Substitutions in an antibody Fv designed against DndE

The starting design was an antibody Fv modelled against a largely helical surface of the bacterial DNA sulfur modification protein DndE. All structures, and all judgements of whether binding rose, fell or held, were computed rather than measured.

Target: MIVKQIRLSQKAKERLSRLKSRTGINNWNVLCRWALCYSLKQGTIPANIEFGEESNLEMSWYTFTGENSEIYDSLMIAWCKKMGLETDSKTLAKYFRLNLERGISYLAGTKFITNIDDLLQLVMEG

Starting design: VH: QVQLVQSGAEVKKPGASVKVSCKASGYSDLTAPVHWVRQAPGQGLEWMGYIIIILGFTKYAQNFQDRVTMTRDTSISTAYMELSRLRSDDTAVYYCARINVDYKGSLAMAYWGQGTTVTVSS VL: DIVMSQSPSSLSASVGDRVTITCKSSQSVIVPSNGKNGLAWYQQKPGKSPKLLIYWASNRASGVPDRFSGSGSGTDFTLTISSLQPEDFATYYCQQTVTGFTFGQGTKLEIK

A model of the two together, with the target as the first chain:
């Protein structure tokens, strides 16, 4: 378990709402899983930014991961190692949120996503 | 190399359900979709939908939306397709298929299972 | 759904012939994210799984002989076999991979 609760900025919530409308994906946890995977595939370390105002959108770790909880633990550990980062709990939590917020920003900023298969294509490209 | 191994042939009566498995052996990318495609005797290929194992996300073809369920077991790298309320025209070979990540982001189906024959007869 | 139409439905040819199969889509299959044509070609022999021949409209999959080539853009696509071999007698399918992953109805290539 990387974090007990996942909290998102107000900007991230607004971006997710646009993505929900554009893709037809109704579940916030599903959109967040897509966003995380996309950010981790970028091969860069997200900038250490302040997220601004917190939203009322939060979910437990197990709501986020669904049936794949242990895979997401391993994914974050492996990503941090690959990027030359520490794998202590504080670092894992920090970069989990940075990647999640970056992934949401990147997907929401992509104007050509009008359905789920556009999203699939983008993620498979890397 | 990815190999896709499917469960064995099935004979079903109308109104029953069938659940076909597809196990990936060798390295496979859990972020890539597992597609299901069927082929009735003497007919062409028909896309049924996909599941993305790590995301738990499914998309179904419209013609199957109310009868198909795709699931997975991540621990054994296996995808499942269940088709309910079977009719005689569901008699077909059912394939699973996956992309090759080395094909420059293409979603073309590079790896195919051996197929599972499902026969629906009264 | 994007409808894929192949022509001809069947053809007869001799070993050594040049063969052309066409595929038309009801709408553009250009992928918005990269501008490439989301179009694939498959070969299928009786009792066997389909085999990928061409991805991105013109790229040969690994192990596919260079006598197979794909061309076209947008809505109009062609598979060409430059010199037909005995093992090339099969059914050929096009597929769009943009949304809904629909296949053409197939083209059966038979020995004359």
């Amino acid at each position: 378990m990387i974090v007990k609760q996942i909290r998102l900025s107000q900007k991230a919530k607004e971006r997710l709402s646009r993505l929900k409308s554009r893709t037809g994906i109704n579940n916030w946890n599903v959109l967040c899983r897509w966003a995380l995977c996309y950010s981790l595939k970028q091969g860069t370390i997200p900038a250490n930014i302040e997220f601004g105002e917190e939203s009322n959108l939060e979910m437990s770790w197990y709501t986020f991961t669904g049936e794949n909880s242990e895979i997401y633990d391993s994914l974050m550990i492996a990503w941090c190692k690959k990027m030359g980062l520490e794998t202590d709990s504080k670092t894992l939590a920090k970069y989990f949120r940075l990647n999640l917020e970056r992934g949401i920003s990147y997907l929401a900023g992509t104007k050509f996503i009008t359905n789920i298969d556009d999203l699939l294509q983008l993620v498979m490209e890397g | 190399q990815v190999q896709l191994v499917q469960s064995g042939a099935e004979v079903k009566k109308p109104g029953a359900s069938v659940k076909v498995s597809c196990k990936a052996s060798g390295y496979s990318d859990l972020t890539a979709p597992v597609h299901w495609v069927r082929q009735a005797p003497g007919q062409g290929l028909e896309w049924m939908g996909y599941i993305i194992i790590i995301l738990g996300f499914t998309k179904y073809a419209q013609n199957f939306q109310d009868r198909v369920t795709m699931t997975r077991d991540t621990s054994i790298s296996t995808a499942y397709m269940e088709l309910s309320r079977l009719r005689s025209d569901d008699t077909a070979v059912y394939y699973c298929a996956r992309i090759n990540v080395d094909y420059k982001g293409s979603l073309a189906m590079a790896y195919w299972g051996q197929g599972t024959t499902v026969t629906v007869s009264s | 759904d994007i409808v894929m139409s192949q022509s001809p439905s069947s053809l007869s040819a001799s070993v050594g012939d040049r063969v052309t199969i066409t595929c038309k889509s009801s709408q553009s299959v250009i992928v918005p994210s990269n501008g490439k044509n989301g179009l694939a070609w498959y070969q299928q022999k009786p009792g066997k799984s389909p085999k990928l021949l061409i991805y991105w409209a013109s790229n040969r999959a690994s192990g596919v002989p260079d006598r197979f080539s794909g061309s076209g853009s947008g809505t109009d696509f062609t598979l060409t076999i430059s010199s037909l071999q005995p093992e090339d007698f099969a059914t050929y399918y096009c597929q769009q991979t943009v949304t809904g992953f629909t296949f053409g109805q197939g083209t059966k290539l038979e020995i004359k």

Heavy- and light-chain residues carry the prefixes H: and L:, target residues carry none, and numbering is sequential along each chain. CDR-H2 laid hydrophobic side chains around Trp34 and Ile71, while CDR-H1 and CDR-H3 covered Leu120 and Met124. The light chain met Phe112, Gln121 and Glu125, and both chains made polar contacts with Asp117.

1. When L:Phe101→Leu was made in CDR-L3, predicted binding stayed about level. The phenylalanine had only grazed Asp117 and Leu120, and the leucine made no lasting contact, which suggested that little depended on this ring. The hydrogen bond from H:Tyr50 to Asp117 was also lost without evident cost. The starting sequence remained the working design.

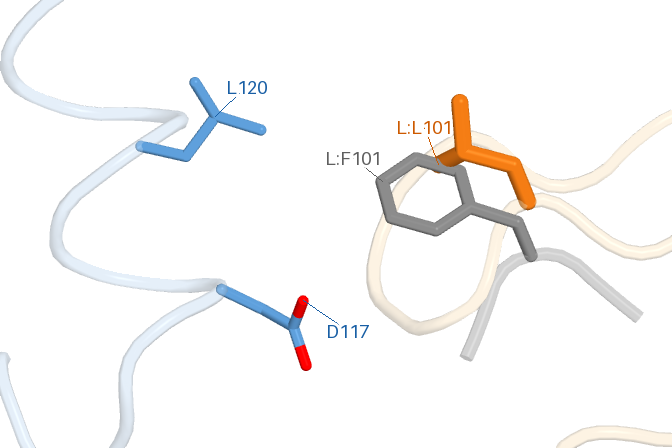
L:Phe101→Leu, with the old side chain in gray, the new one in orange, and target residues Asp117 and Leu120 in blue. In every panel, a dashed line is a polar contact in that particular model; the description keeps to bonds found in a majority of the models.

2. Introduced into CDR-H3, H:Leu107→Ile was a neutral change for predicted binding. Leucine had rested against Leu120, Gln121 and Met124, whereas isoleucine reached only Met124. New contacts from H:Leu30 to Ile71 and from H:Pro33 to Met124 may have compensated. The substitution was not kept.

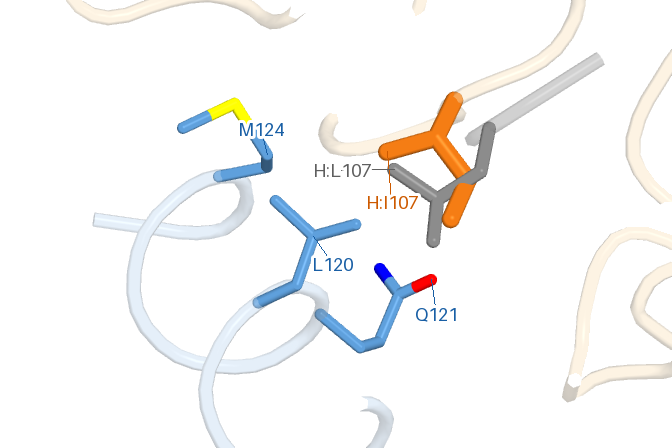
H:Leu107→Ile beside Leu120, Gln121 and Met124.

3. The L:Asn34→Gln variant was assessed next, and its modelled binding was weaker than that of the working design. This CDR-L1 residue still touched Glu125 but no longer hydrogen-bonded to it, perhaps because the extra methylene displaced the amide. Backbone hydrogen bonds from H:Gly105 to Gln121 and from L:Gly100 to Asp117 also disappeared, although L:Thr97 gained one to Gln121. Asparagine was retained.

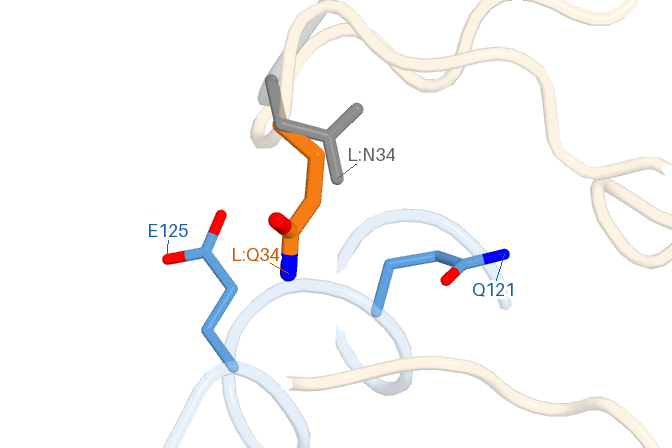
L:Asn34→Gln beside Gln121 and Glu125.

4. With H:Ile53→Ser, computed affinity improved over the working design. The CDR-H2 isoleucine had only brushed Asn68, whereas serine formed a backbone hydrogen bond with it. Since the bond involved the main chain, the smaller residue may have helped by letting the loop settle against the target. The substitution was carried forward.

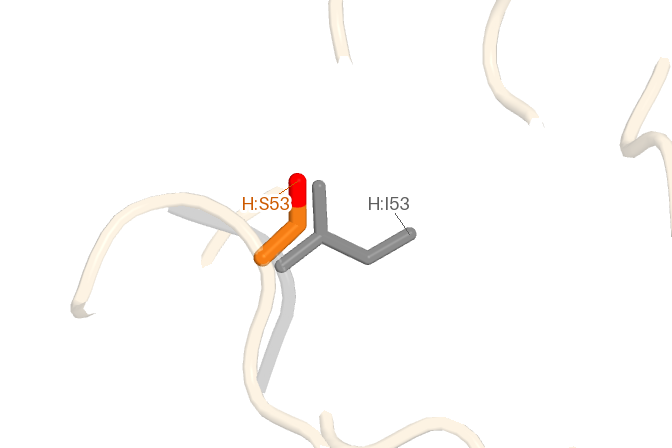
H:Ile53→Ser, with no target residue near enough to be drawn.

5. L:Val98→Leu, compared with the working design, was predicted to preserve affinity. Both side chains lay at the fringe of Asp117, an acidic residue with little to offer a longer hydrocarbon. This CDR-L3 substitution was set aside.

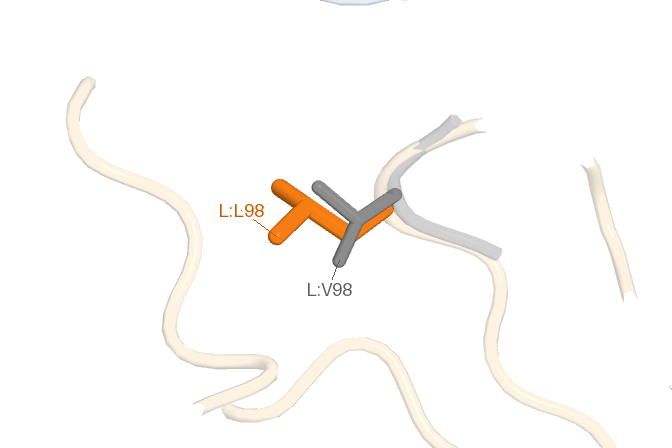
L:Val98→Leu, with no target residue within drawing range.

6. When H:Gly56→Gln and L:Gly100→Asn were made together, predicted binding rose. H:Gly56 had scarcely reached Arg33, while the glutamine hydrogen-bonded to the backbone of Thr65 and Glu67, a natural role for a long side chain ending in an amide. L:Asn100 kept the backbone hydrogen bond that glycine had made to Asp117. The new bonds offered a plausible explanation, but neither substitution was tested alone. Both entered the working design.

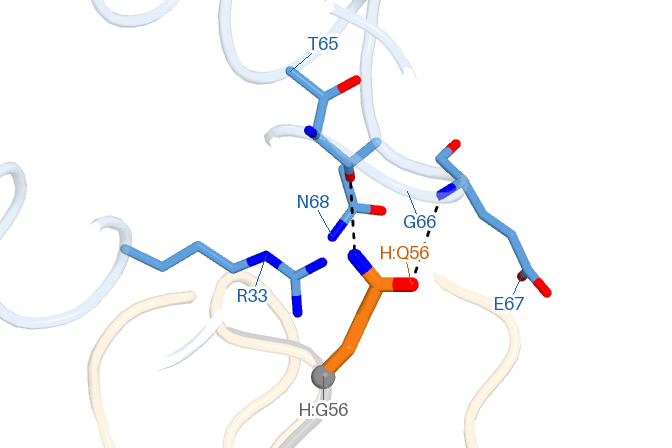
H:Gly56→Gln among Arg33, Thr65, Gly66, Glu67 and Asn68.

7. Placed in CDR-L1, L:Val31→Leu was neutral for modelled binding. Either residue lay against Gln121, so the added carbon found no new partner, and L:Trp56 lost its own contact with Gln121. Valine was retained.

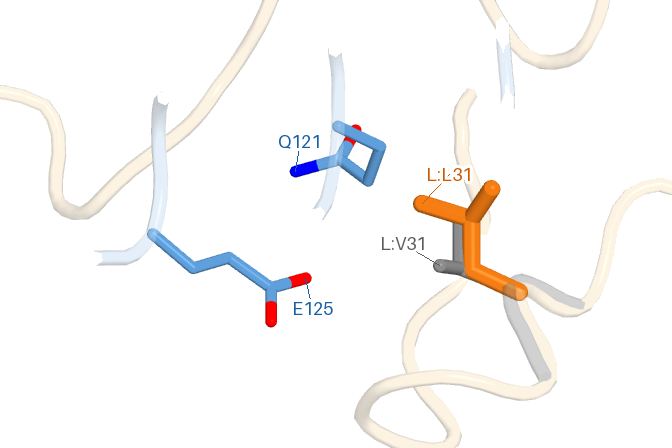
L:Val31→Leu beside Gln121 and Glu125.

8. The H:Thr31→Leu variant was predicted to bind more strongly than the working design. The CDR-H1 threonine had touched and hydrogen-bonded to Lys41; leucine instead nestled against Cys37, Val123 and Met124, and H:Ile54 also reached Cys37. Covering this nonpolar patch apparently outweighed the loss of both the hydrogen bond and a salt bridge from H:Asp29 to Lys41. The substitution was carried forward.

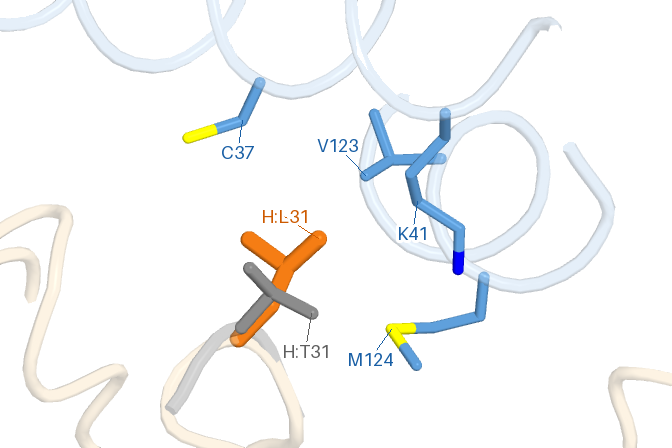
H:Thr31→Leu among Cys37, Lys41, Val123 and Met124.

9. With H:Ser53→Ile and L:Ser33→His, computed affinity stayed near that of the working design. Restoring isoleucine removed that position's backbone hydrogen bond to Asn68. Histidine preserved the Phe112 contact and Glu125 hydrogen bond of L:Ser33 while adding packing against Gln121, Leu122 and Glu125. Given design 4, a light-chain gain may have offset a heavy-chain loss, although histidine was not examined alone. Neither was kept.

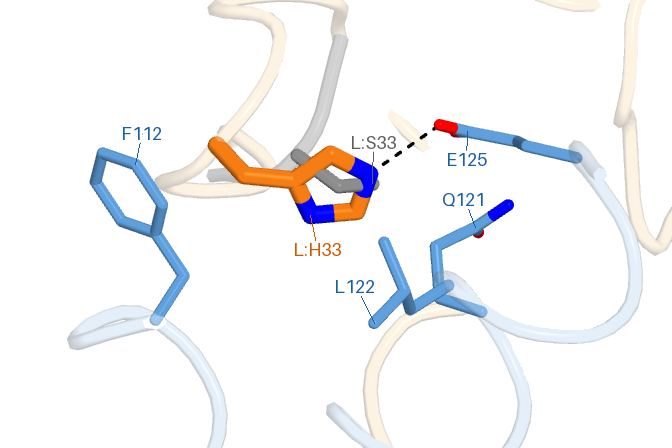
L:Ser33→His among Phe112, Gln121, Leu122 and Glu125.

10. L:Pro32→Tyr with L:Asn34→Arg was predicted to leave affinity about unchanged. Tyrosine largely gave up the proline's contact with Phe112, while arginine replaced the hydrogen bond to Glu125 with a salt bridge. Unlike the glutamine of design 3, it thus maintained a polar link to that carboxylate, which may have balanced losses that included the salt bridge from H:Arg72 to Glu67. The pair was not adopted.

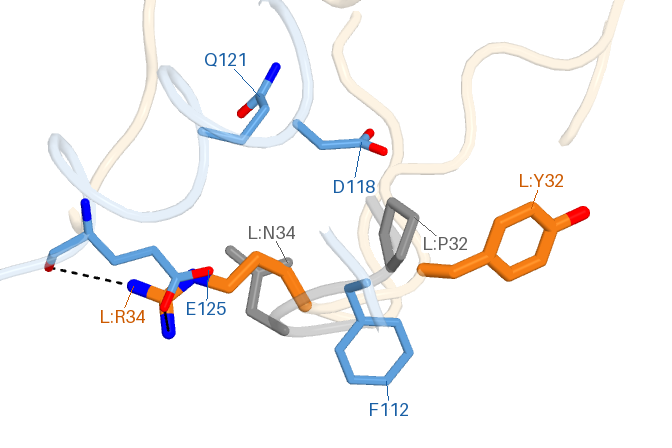
L:Asn34→Arg and L:Pro32→Tyr with Phe112, Asp118, Gln121 and Glu125.

11. When H:Leu107→Phe was made, predicted binding fell. Phenylalanine met Leu120, Gln121 and Met124 just as leucine had, so its own contacts did not explain the decline. H:Ile99, however, lost touch with Met124, hinting that the ring crowded a site that accepted either leucine or isoleucine. Leucine was retained.

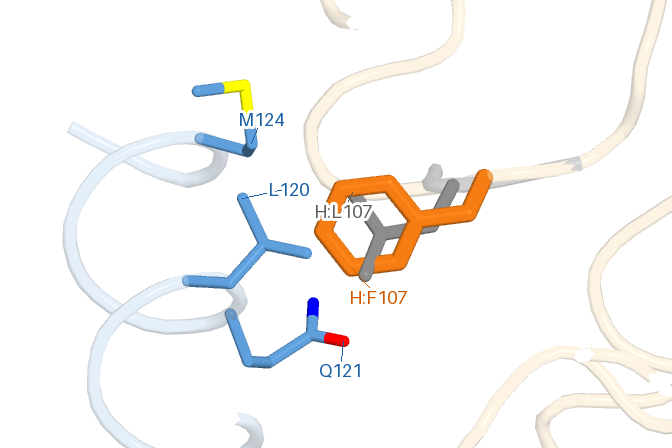
H:Leu107→Phe beside Leu120, Gln121 and Met124.

12. Introduced together, H:Ile52→Trp and L:Pro32→Arg were a large setback for modelled binding. Tryptophan kept the isoleucine's contact with Trp34 and extended to Leu120, Val123 and Met124. Arginine stayed against Phe112, adding hydrogen bonds to its backbone and to Thr114, and a salt bridge to Asp118. However, H:Leu31 parted from Val123, H:Ile54 from Cys37, and H:Phe57 from Ile25. The bulky indole may have disturbed its neighbours' fit, or removing proline may have loosened CDR-L1; the effects could not be separated. Both were discarded.

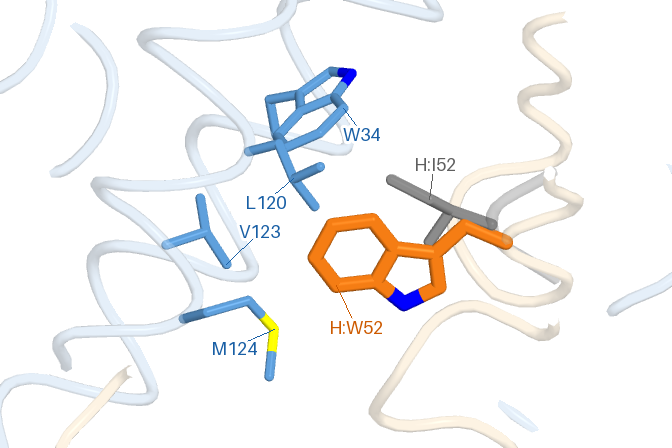
H:Ile52→Trp among Trp34, Leu120, Val123 and Met124.

13. The variant carrying H:Leu30→Ile and H:Gln56→Arg had weaker computed binding than the working design. Isoleucine lost the leucine's contact with Ile71. Arginine lay against Gly66, gave up the hydrogen bonds to the Thr65 and Glu67 backbone, and brought a positive charge close to Arg33. Lost packing, lost bonds and repulsion could each have contributed. Neither substitution was kept.

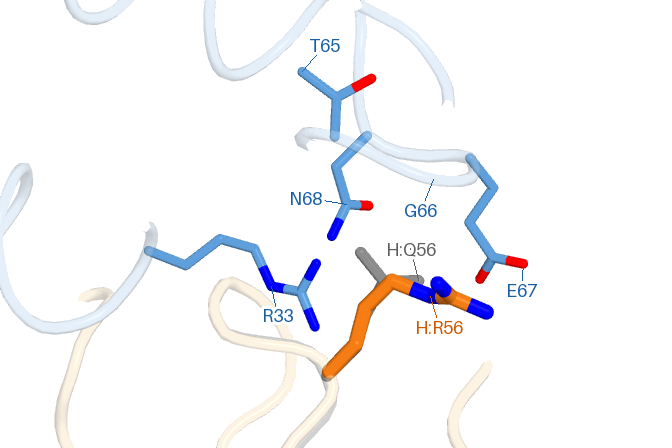
H:Gln56→Arg among Arg33, Thr65, Gly66, Glu67 and Asn68.

14. With H:Gln56→Ala and L:Thr99→Ile, predicted affinity was roughly retained. Alanine lost the bonds to Thr65 and Glu67 and only skimmed Arg33 and Asn68. Isoleucine exchanged the threonine's packing and hydrogen bond at Asp117 for contact with Asn115. The contacts did not explain this tolerance, which cautioned against crediting glutamine alone for design 6. The working design was unchanged.

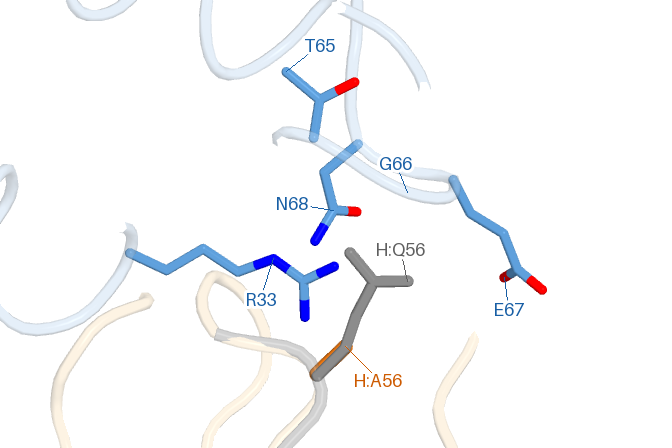
H:Gln56→Ala among Arg33, Thr65, Gly66, Glu67 and Asn68.

Design 8 ranked best overall and was predicted to bind far better than the start. It combined H:Thr31→Leu, H:Ile53→Ser, H:Gly56→Gln and L:Gly100→Asn, and its interface was modelled with confidence.

Final design: VH: QVQLVQSGAEVKKPGASVKVSCKASGYSDLLAPVHWVRQAPGQGLEWMGYIISILQFTKYAQNFQDRVTMTRDTSISTAYMELSRLRSDDTAVYYCARINVDYKGSLAMAYWGQGTTVTVSS VL: DIVMSQSPSSLSASVGDRVTITCKSSQSVIVPSNGKNGLAWYQQKPGKSPKLLIYWASNRASGVPDRFSGSGSGTDFTLTISSLQPEDFATYYCQQTVTNFTFGQGTKLEIK

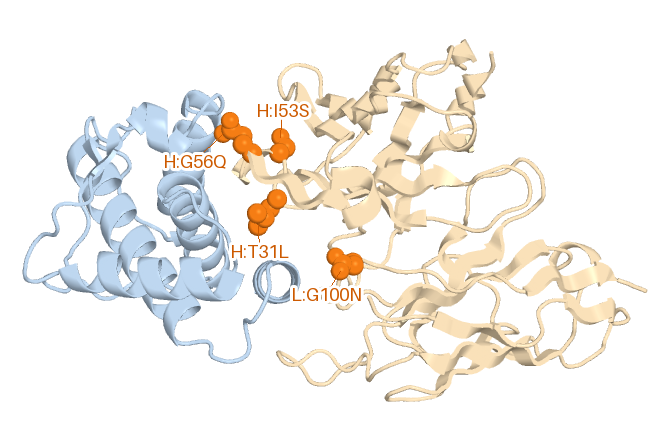
The whole final complex, with DndE in pale blue, the Fv in pale orange, and side chains differing from the start as orange spheres.

Overall, the predictions favored a closely fitted hydrophobic heavy-chain surface against the DndE helices. H:Ile52, H:Leu55 and H:Phe57 surrounded Trp34, while H:Leu30 and H:Ile54 covered Ile71. Medium-sized aliphatic residues suited the region around Met124: leucine at H:31, and leucine or isoleucine at H:107.

Around this core, the favored residues were mostly polar. They included a small serine at H:53 near Asn68, H:Gln56 and L:Asn100 as a pair, and a side chain at L:34 able to form a hydrogen bond or salt bridge with Glu125. H:Lys59 and H:Arg72 paired with Asp117 and Glu67, although neither was varied. Lengthening valine to leucine at L:31 or L:98 brought no predicted benefit.

The predictions disfavored phenylalanine at H:107 and glutamine at L:34. With less certainty, because the substitutions came in pairs, they also argued against tryptophan at H:52 with arginine at L:32, and against isoleucine at H:30 with a positive charge at H:56 near Arg33. Preserving the fit of neighbouring residues appeared to matter more than adding contacts.